# Editing a minibinder against glucose-induced degradation protein 4 homolog

The target is the glucose-induced degradation protein 4 homolog from Platyhelminthes.

Target sequence: MFFFIQMSCLSELNSGPVILPSAPFSSCLHPGARFVGSQLSKGKKYNVEAVIQTTNLPEKTFYGLLTIEHLAEEIPNSTTFFEAEIISRKFPFTTGKWDATVEIDRSHWNELNVPSKFPDYYKDSFDYSALETADHVFMRWKEKFLVPDSTNSSASEHISFSGFYYVCLRKSTGVLTGYYYQGTSERFQLLELNYVPQATFSSFQFI

Starting binder: SKRKKKLVKELKKLMKKFVKEAEKNPGLTRIQLFDIGMQQALEMLKDFMQGEDDEELTNFGMKQFYLLFIKEFG

All structures and binding outcomes here are computed predictions, and experiments might show otherwise.

## Step 1: glutamate 55 to isoleucine, tyrosine 66 to valine

Do these edits in binder helix 3 improve on the starting affinity?

Result: No, predicted affinity is far poorer. Binder Tyr66 originally rests against target Phe81, Phe145 and Val147, while Glu55 grazes target Trp98, Lys142 and Lys144. The variant cannot be placed reliably. Valine may be too short for that hydrophobic patch, though either edit could be responsible.

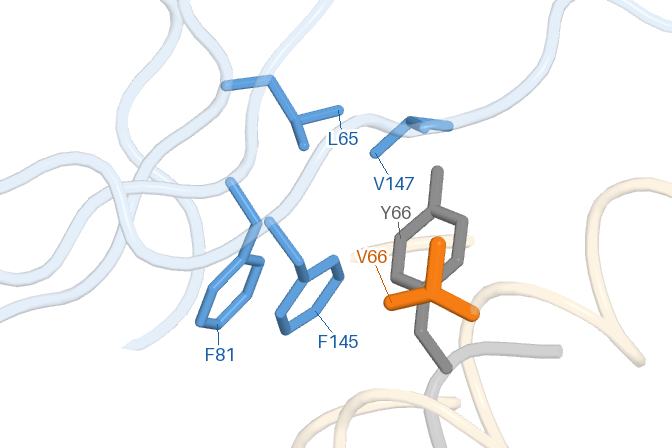
Tyrosine 66 to valine, with the old side chain gray, the new one orange, and target Phe81, Phe145 and Val147 blue. The close-ups each come from a single predicted structure, whose polar contacts are dashed; some don't hold up in repeat predictions, and the text doesn't count them.

## Step 2: aspartate 35 to glutamine, lysine 63 to isoleucine

Which binds more strongly, this variant or the parent sequence?

Result: The parent sequence, by a wide predicted margin. Its Asp35, in helix 2, hydrogen-bonds to target Thr54, and its Lys63, in helix 3, lies against target Phe145 and Pro148. The variant has no dependable pose to show which change matters.

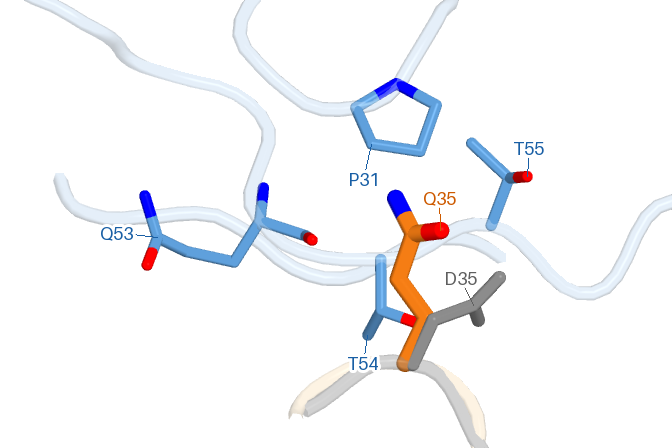
Aspartate 35 to glutamine, overlaid on the earlier pose, near target Gln53 and Thr54.

## Step 3: leucine 42 to alanine

What does this helix 2 edit do to binding?

Result: Predicted binding is essentially unchanged. Alanine loses leucine's contact with target Tyr63, the binder shifts, and its Asp35 stops hydrogen-bonding to target Thr54. Neither interaction seems essential here. The edit is not kept.

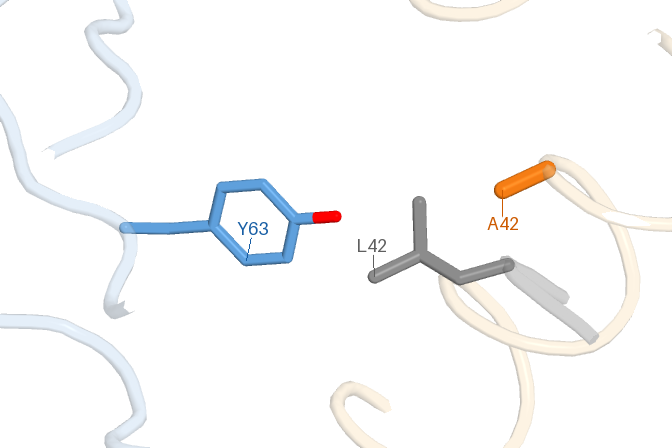
Leucine 42 to alanine, beside target Tyr63.

## Step 4: threonine 29 to methionine, glutamate 55 to alanine

Does this pair give better affinity than the parent sequence has?

Result: No, modelled affinity is poorer. Binder Thr29 sits in a loop without lasting target contact, and Glu55 only brushes the target. These sparse contacts, and the variant's uncertain placement, leave the loss unexplained.

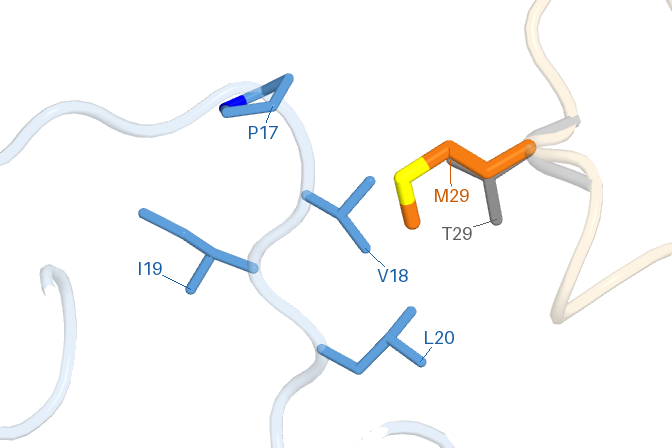
Threonine 29 to methionine, overlaid on the earlier pose, with target Val18 and Ile19.

## Step 5: tyrosine 66 to threonine

Which residue makes the stronger binder?

Result: Tyrosine is predicted to be far stronger. Threonine keeps a hydroxyl but lacks the ring that meets target Phe81, Phe145 and Val147, and no convincing pose emerges. This single edit suggests that the patch needs a broad aromatic surface.

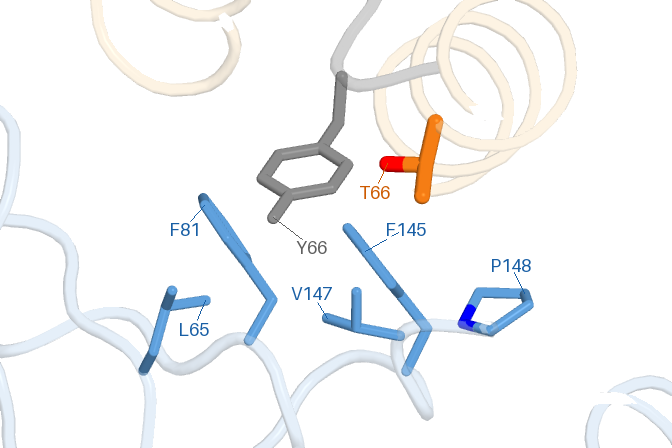
Tyrosine 66 to threonine, with target Phe81, Phe145 and Val147.

## Step 6: asparagine 59 to glutamate, tyrosine 66 to methionine

How does binding respond to these helix 3 edits?

Result: Computed binding is severely impaired. In the parent sequence, Asn59 hydrogen-bonds to target Lys144 and lies against it; the variant's contacts cannot be trusted. Flexible methionine may substitute poorly for a flat ring, or glutamate for a neutral amide.

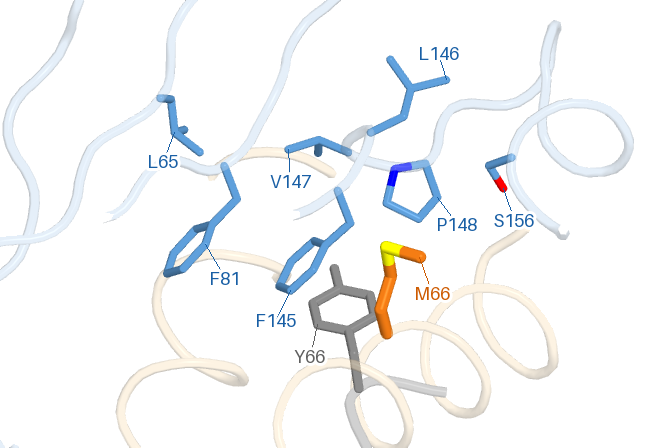
Tyrosine 66 to methionine, with target Phe81, Phe145 and Val147.

## Step 7: isoleucine 31 to leucine

Does moving a side-chain branch early in helix 2 improve affinity?

Result: Yes, predicted affinity is better. Isoleucine touches target Pro31, whereas leucine settles against target Thr54, perhaps a better fit of shape. The gain comes even though binder Asp35 loses its hydrogen bond to that threonine. This variant becomes the parent sequence.

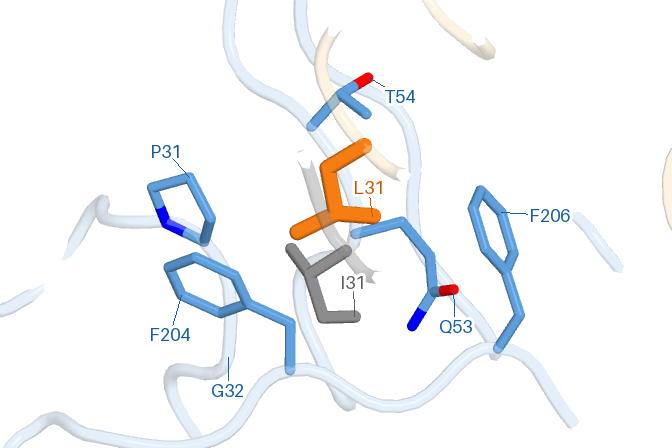
Isoleucine 31 to leucine, near target Pro31 and Thr54.

## Step 8: leucine 31 to proline, phenylalanine 34 to alanine

How does this helix 2 variant rank against the parent sequence?

Result: The parent sequence is expected to bind more strongly. Binder residue 31 moves from target Thr54 to Gly32. Binder Phe34 covers target Tyr63, Phe81 and Phe206, but alanine merely skims target Gln53 and Thr54. As the pose shifts, binder Asn59 loses its hydrogen bonds to target Lys144, and binder Met62 its packing there. Both the missing ring and proline's backbone constraint could contribute.

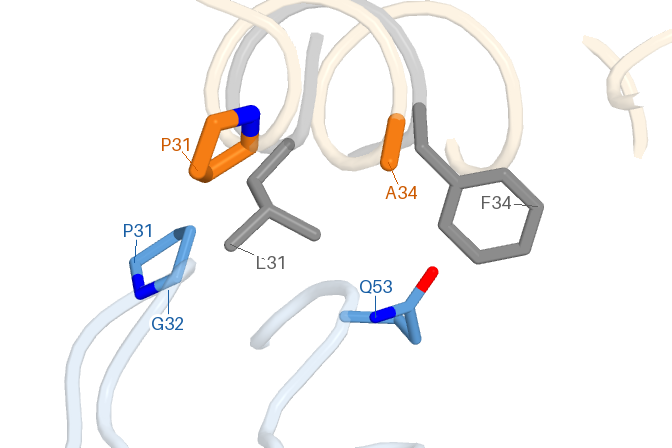
Leucine 31 to proline and phenylalanine 34 to alanine near target Gly32 and Gln53, with the old binder overlaid on the new pose.

## Step 9: phenylalanine 34 to alanine, leucine 42 to valine

What happens to binding when both side chains shrink?

Result: Predicted binding falls sharply, and the pose is uncertain. Binder Leu42 only grazes target Tyr63 and earlier tolerates alanine, so losing the aromatic contacts of binder Phe34 is the likelier cause, although valine also suits helices less well.

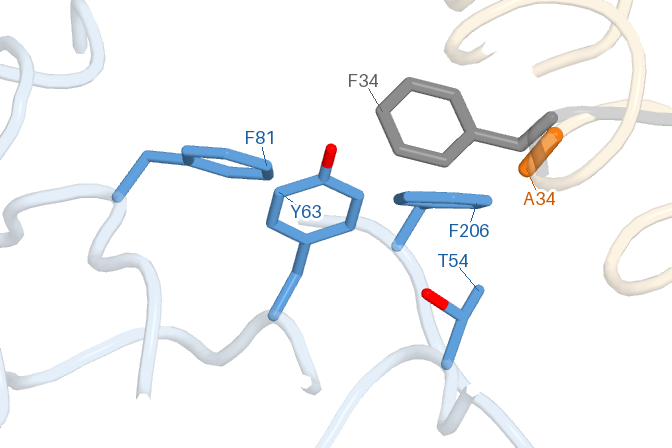
Phenylalanine 34 to alanine, overlaid on the earlier pose, with target Tyr63, Phe81 and Phe206.

## Step 10: leucine 31 to serine, tyrosine 66 to phenylalanine

Do these edits raise affinity?

Result: Yes, modelled affinity improves, and both are carried forward. Serine trades leucine's packing for light contact with target Pro31, Gln53 and Thr54. Binder Phe66 holds target Phe81, Phe145 and Val147 but lets go of Phe206. The tyrosine hydroxyl seems dispensable, though the contacts do not explain the gain.

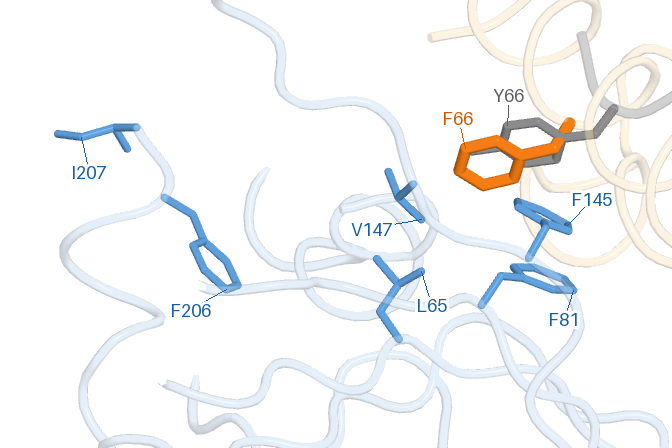
Tyrosine 66 to phenylalanine, with target Phe81, Phe145, Val147 and Phe206.

## Step 11: serine 31 to aspartate, methionine 38 to phenylalanine

Which is stronger, this helix 2 variant or the parent sequence?

Result: The prediction favors the parent sequence. Its Met38 lies against target Tyr63, whereas phenylalanine meets target Gln53, Leu65 and Phe81 in a different pose. Binder Asp31 retains none of serine's light contacts. The effects of added charge and added bulk cannot be separated.

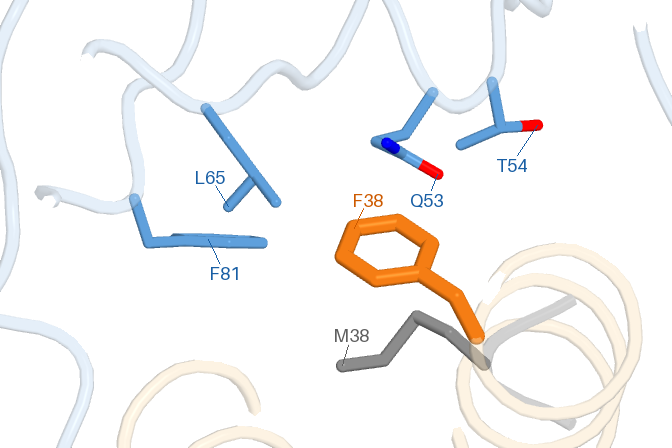
Methionine 38 to phenylalanine near target Gln53, Leu65 and Phe81, with the old binder overlaid on the new pose.

## Step 12: glutamine 39 to phenylalanine

How does a ring at this helix 2 position affect binding?

Result: Computed binding is greatly impaired. Glutamine brushes target Asn56, while phenylalanine contacts target Ile207 with the binder docked differently. A large hydrophobic group at this polar edge may favor a poorer arrangement.

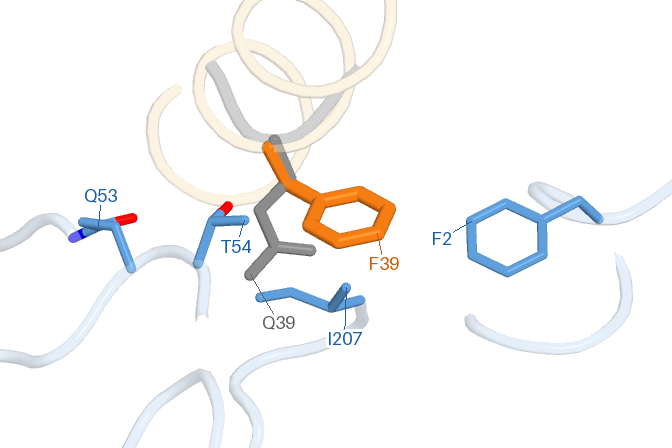
Glutamine 39 to phenylalanine near target Ile207, with the old binder overlaid on the new pose.

## Step 13: arginine 30 to leucine, phenylalanine 66 to tryptophan

Is affinity better with this pair?

Result: No, predicted affinity drops. Binder Arg30, in helix 2, has no steady partner, while leucine reaches target Phe204. Tryptophan keeps phenylalanine's partners, but the pose shifts: binder Asp35 slides from target Thr54 to Asn56, and binder Ser31 and Phe34 gain packing. The added contacts do not explain the decline.

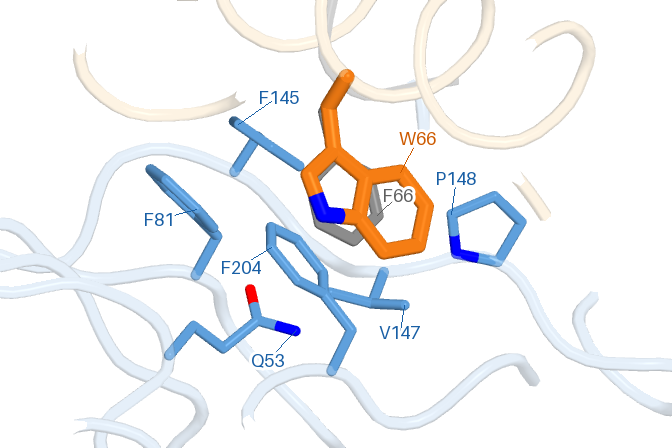
Phenylalanine 66 to tryptophan, with target Phe81, Phe145 and Val147.

## Step 14: glutamate 55 to glutamine, asparagine 59 to glutamate

Which binds better, the parent sequence or this variant with its charge moved one helical turn?

Result: The parent sequence is modelled as far stronger. Its Glu55 grazes target Trp98 and Lys142, and its Asn59 rests on target Lys144. The variant finds no reliable placement. Both variants with Glu59 fare badly despite the nearby lysine, hinting that the shorter amide fits better, though neither isolates that edit.

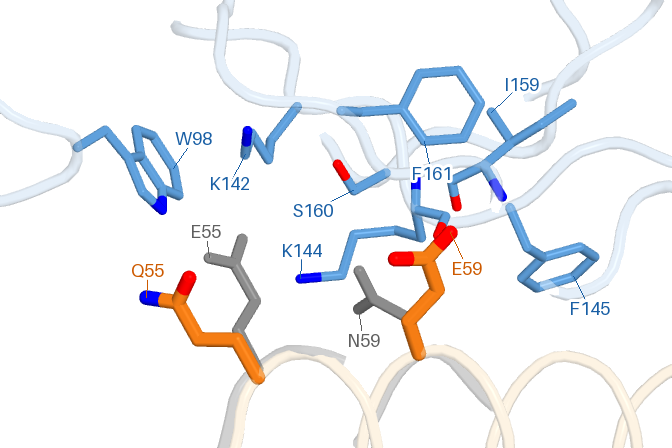
Glutamate 55 to glutamine and asparagine 59 to glutamate, overlaid on the earlier pose, with target Trp98, Lys142 and Lys144.

## Step 15: isoleucine 70 to aspartate

What does a charge late in helix 3 do to binding?

Result: Predicted binding weakens. Isoleucine has no lasting target contact, while aspartate hydrogen-bonds to the backbone of target Ser150 in a different pose. That bond apparently fails to repay the rearrangement.

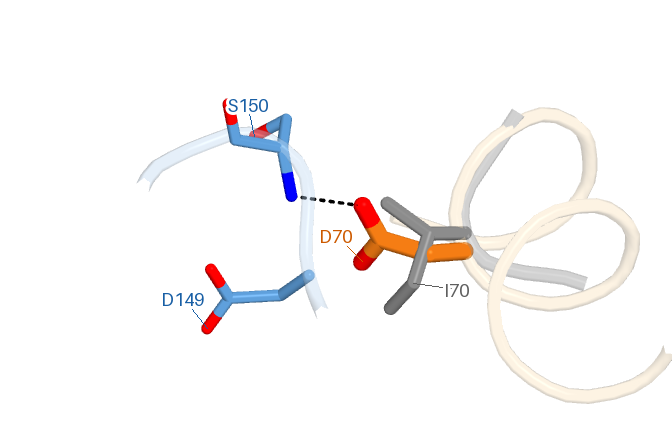
Isoleucine 70 to aspartate near target Asp149 and Ser150, with the old binder overlaid on the new pose.

## Step 16: lysine 63 to leucine, phenylalanine 66 to tyrosine

Does this combination improve affinity?

Result: Yes, computed affinity is better, and both edits enter the parent sequence. Leucine keeps lysine's contact with target Phe145 but not Pro148, tyrosine retains phenylalanine's partners, and binder Asp35 loosens from target Thr54. An uncharged side chain may suit target Phe145 better, but neither edit is tested alone.

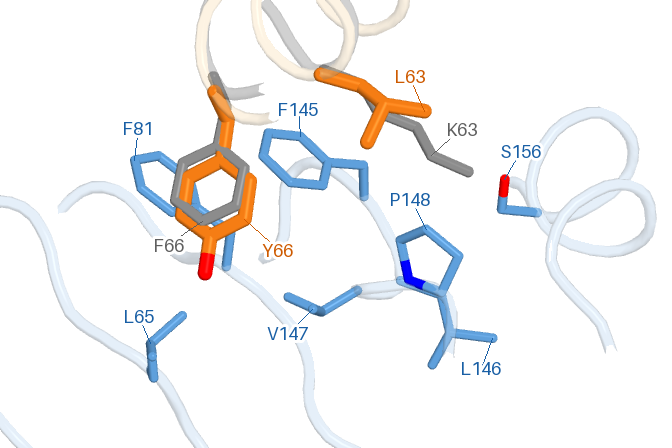
Lysine 63 to leucine and phenylalanine 66 to tyrosine, with target Phe81, Phe145, Val147 and Pro148.

## Step 17: aspartate 35 to serine, leucine 67 to isoleucine

Which holds the target more tightly, this variant or the parent sequence?

Result: The prediction strongly favors the parent sequence. Its Asp35 lightly touches target Thr54, Asn56 and Tyr63, whereas serine finds no steady partner in the shifted pose. Binder residue 67, in helix 3, meets target Pro148 either way. Isoleucine's branching near the backbone might disturb the fit, but the cause is unresolved.

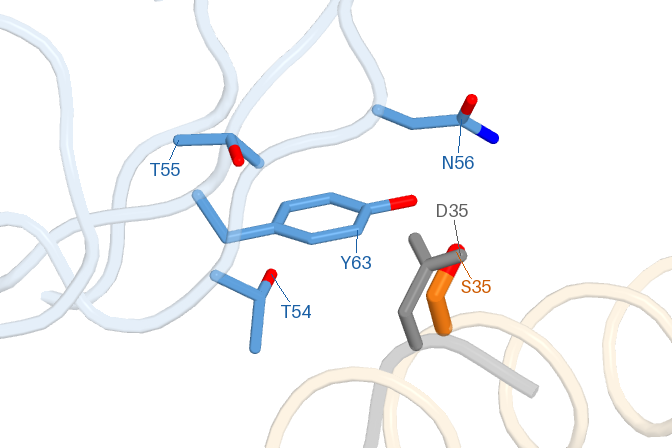
Aspartate 35 to serine, with target Thr54, Asn56 and Tyr63.

## Step 18: aspartate 35 to serine, methionine 38 to phenylalanine

What is the binding outcome of these helix 2 edits?

Result: Predicted binding improves greatly, and both are kept. Serine replaces aspartate's glancing contacts with a hydrogen bond to target Thr54. Phenylalanine spans target Thr54, Tyr63 and Phe81, where methionine reaches only Tyr63. As the pose shifts, binder Phe34 exchanges target Tyr63 for Gln53, binder Leu42 settles on target Tyr63, and binder Glu55 hydrogen-bonds to target Trp98, while binder Ser31 releases target Pro31 and Gln53.

Each edit appears earlier in a losing pair, so context seems to matter. Perhaps the small serine makes room for the ring one turn away.

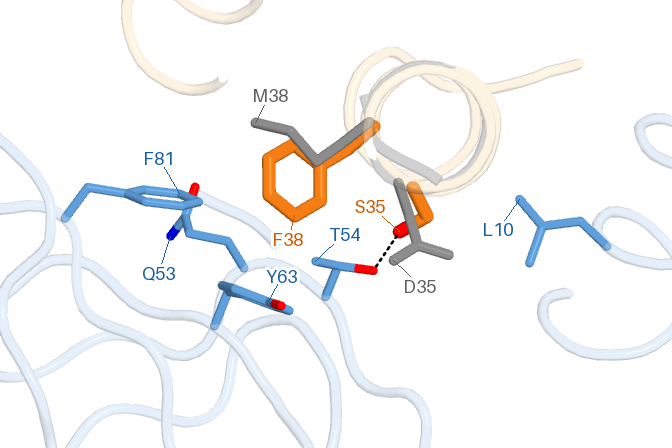
Aspartate 35 to serine and methionine 38 to phenylalanine near target Thr54, Tyr63 and Phe81, with the old binder overlaid on the new pose.

## What does this target want from a binder?

The best design comes from step 18 and is predicted to bind far better than the start. Its net edits are isoleucine 31 to serine, aspartate 35 to serine, methionine 38 to phenylalanine and lysine 63 to leucine.

Final binder: SKRKKKLVKELKKLMKKFVKEAEKNPGLTRSQLFSIGFQQALEMLKDFMQGEDDEELTNFGMLQFYLLFIKEFG

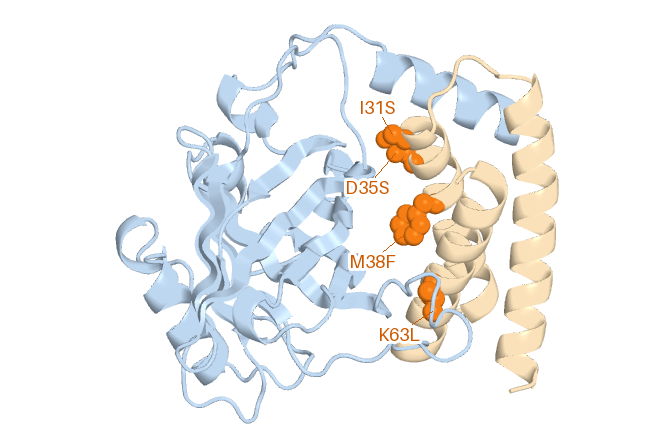
The final complex, with the target pale blue, the binder pale orange, and side chains that differ from the start as orange spheres.

The predictions favor hydrophobic packing from two helices. In helix 2, they favor aromatic Phe34 and Phe38 over target Thr54 and Phe81, paired with a small hydrogen-bonding Ser35. In helix 3, they favor tyrosine or phenylalanine at 66 against target Phe145 and Val147, supported by Met62 and Leu63 on target Phe145 and Leu67 on target Pro148.

Polar contacts complete the modelled interface. Binder Asn59 hydrogen-bonds to target Lys144 and the Ile159 backbone, and binder Glu55 engages target Trp98 and forms a salt bridge with Lys144. Every pair that alters either binder residue fares worse. Binder Lys4 pairs with target Glu157, and binder Glu56 and Phe60 lie against target Ile159, but these positions are untested.

The predictions argue against small residues at binder position 66, phenylalanine at 39 and aspartate at 70. On the weaker evidence of paired edits, they also disfavor alanine at 34 and glutamate at 59.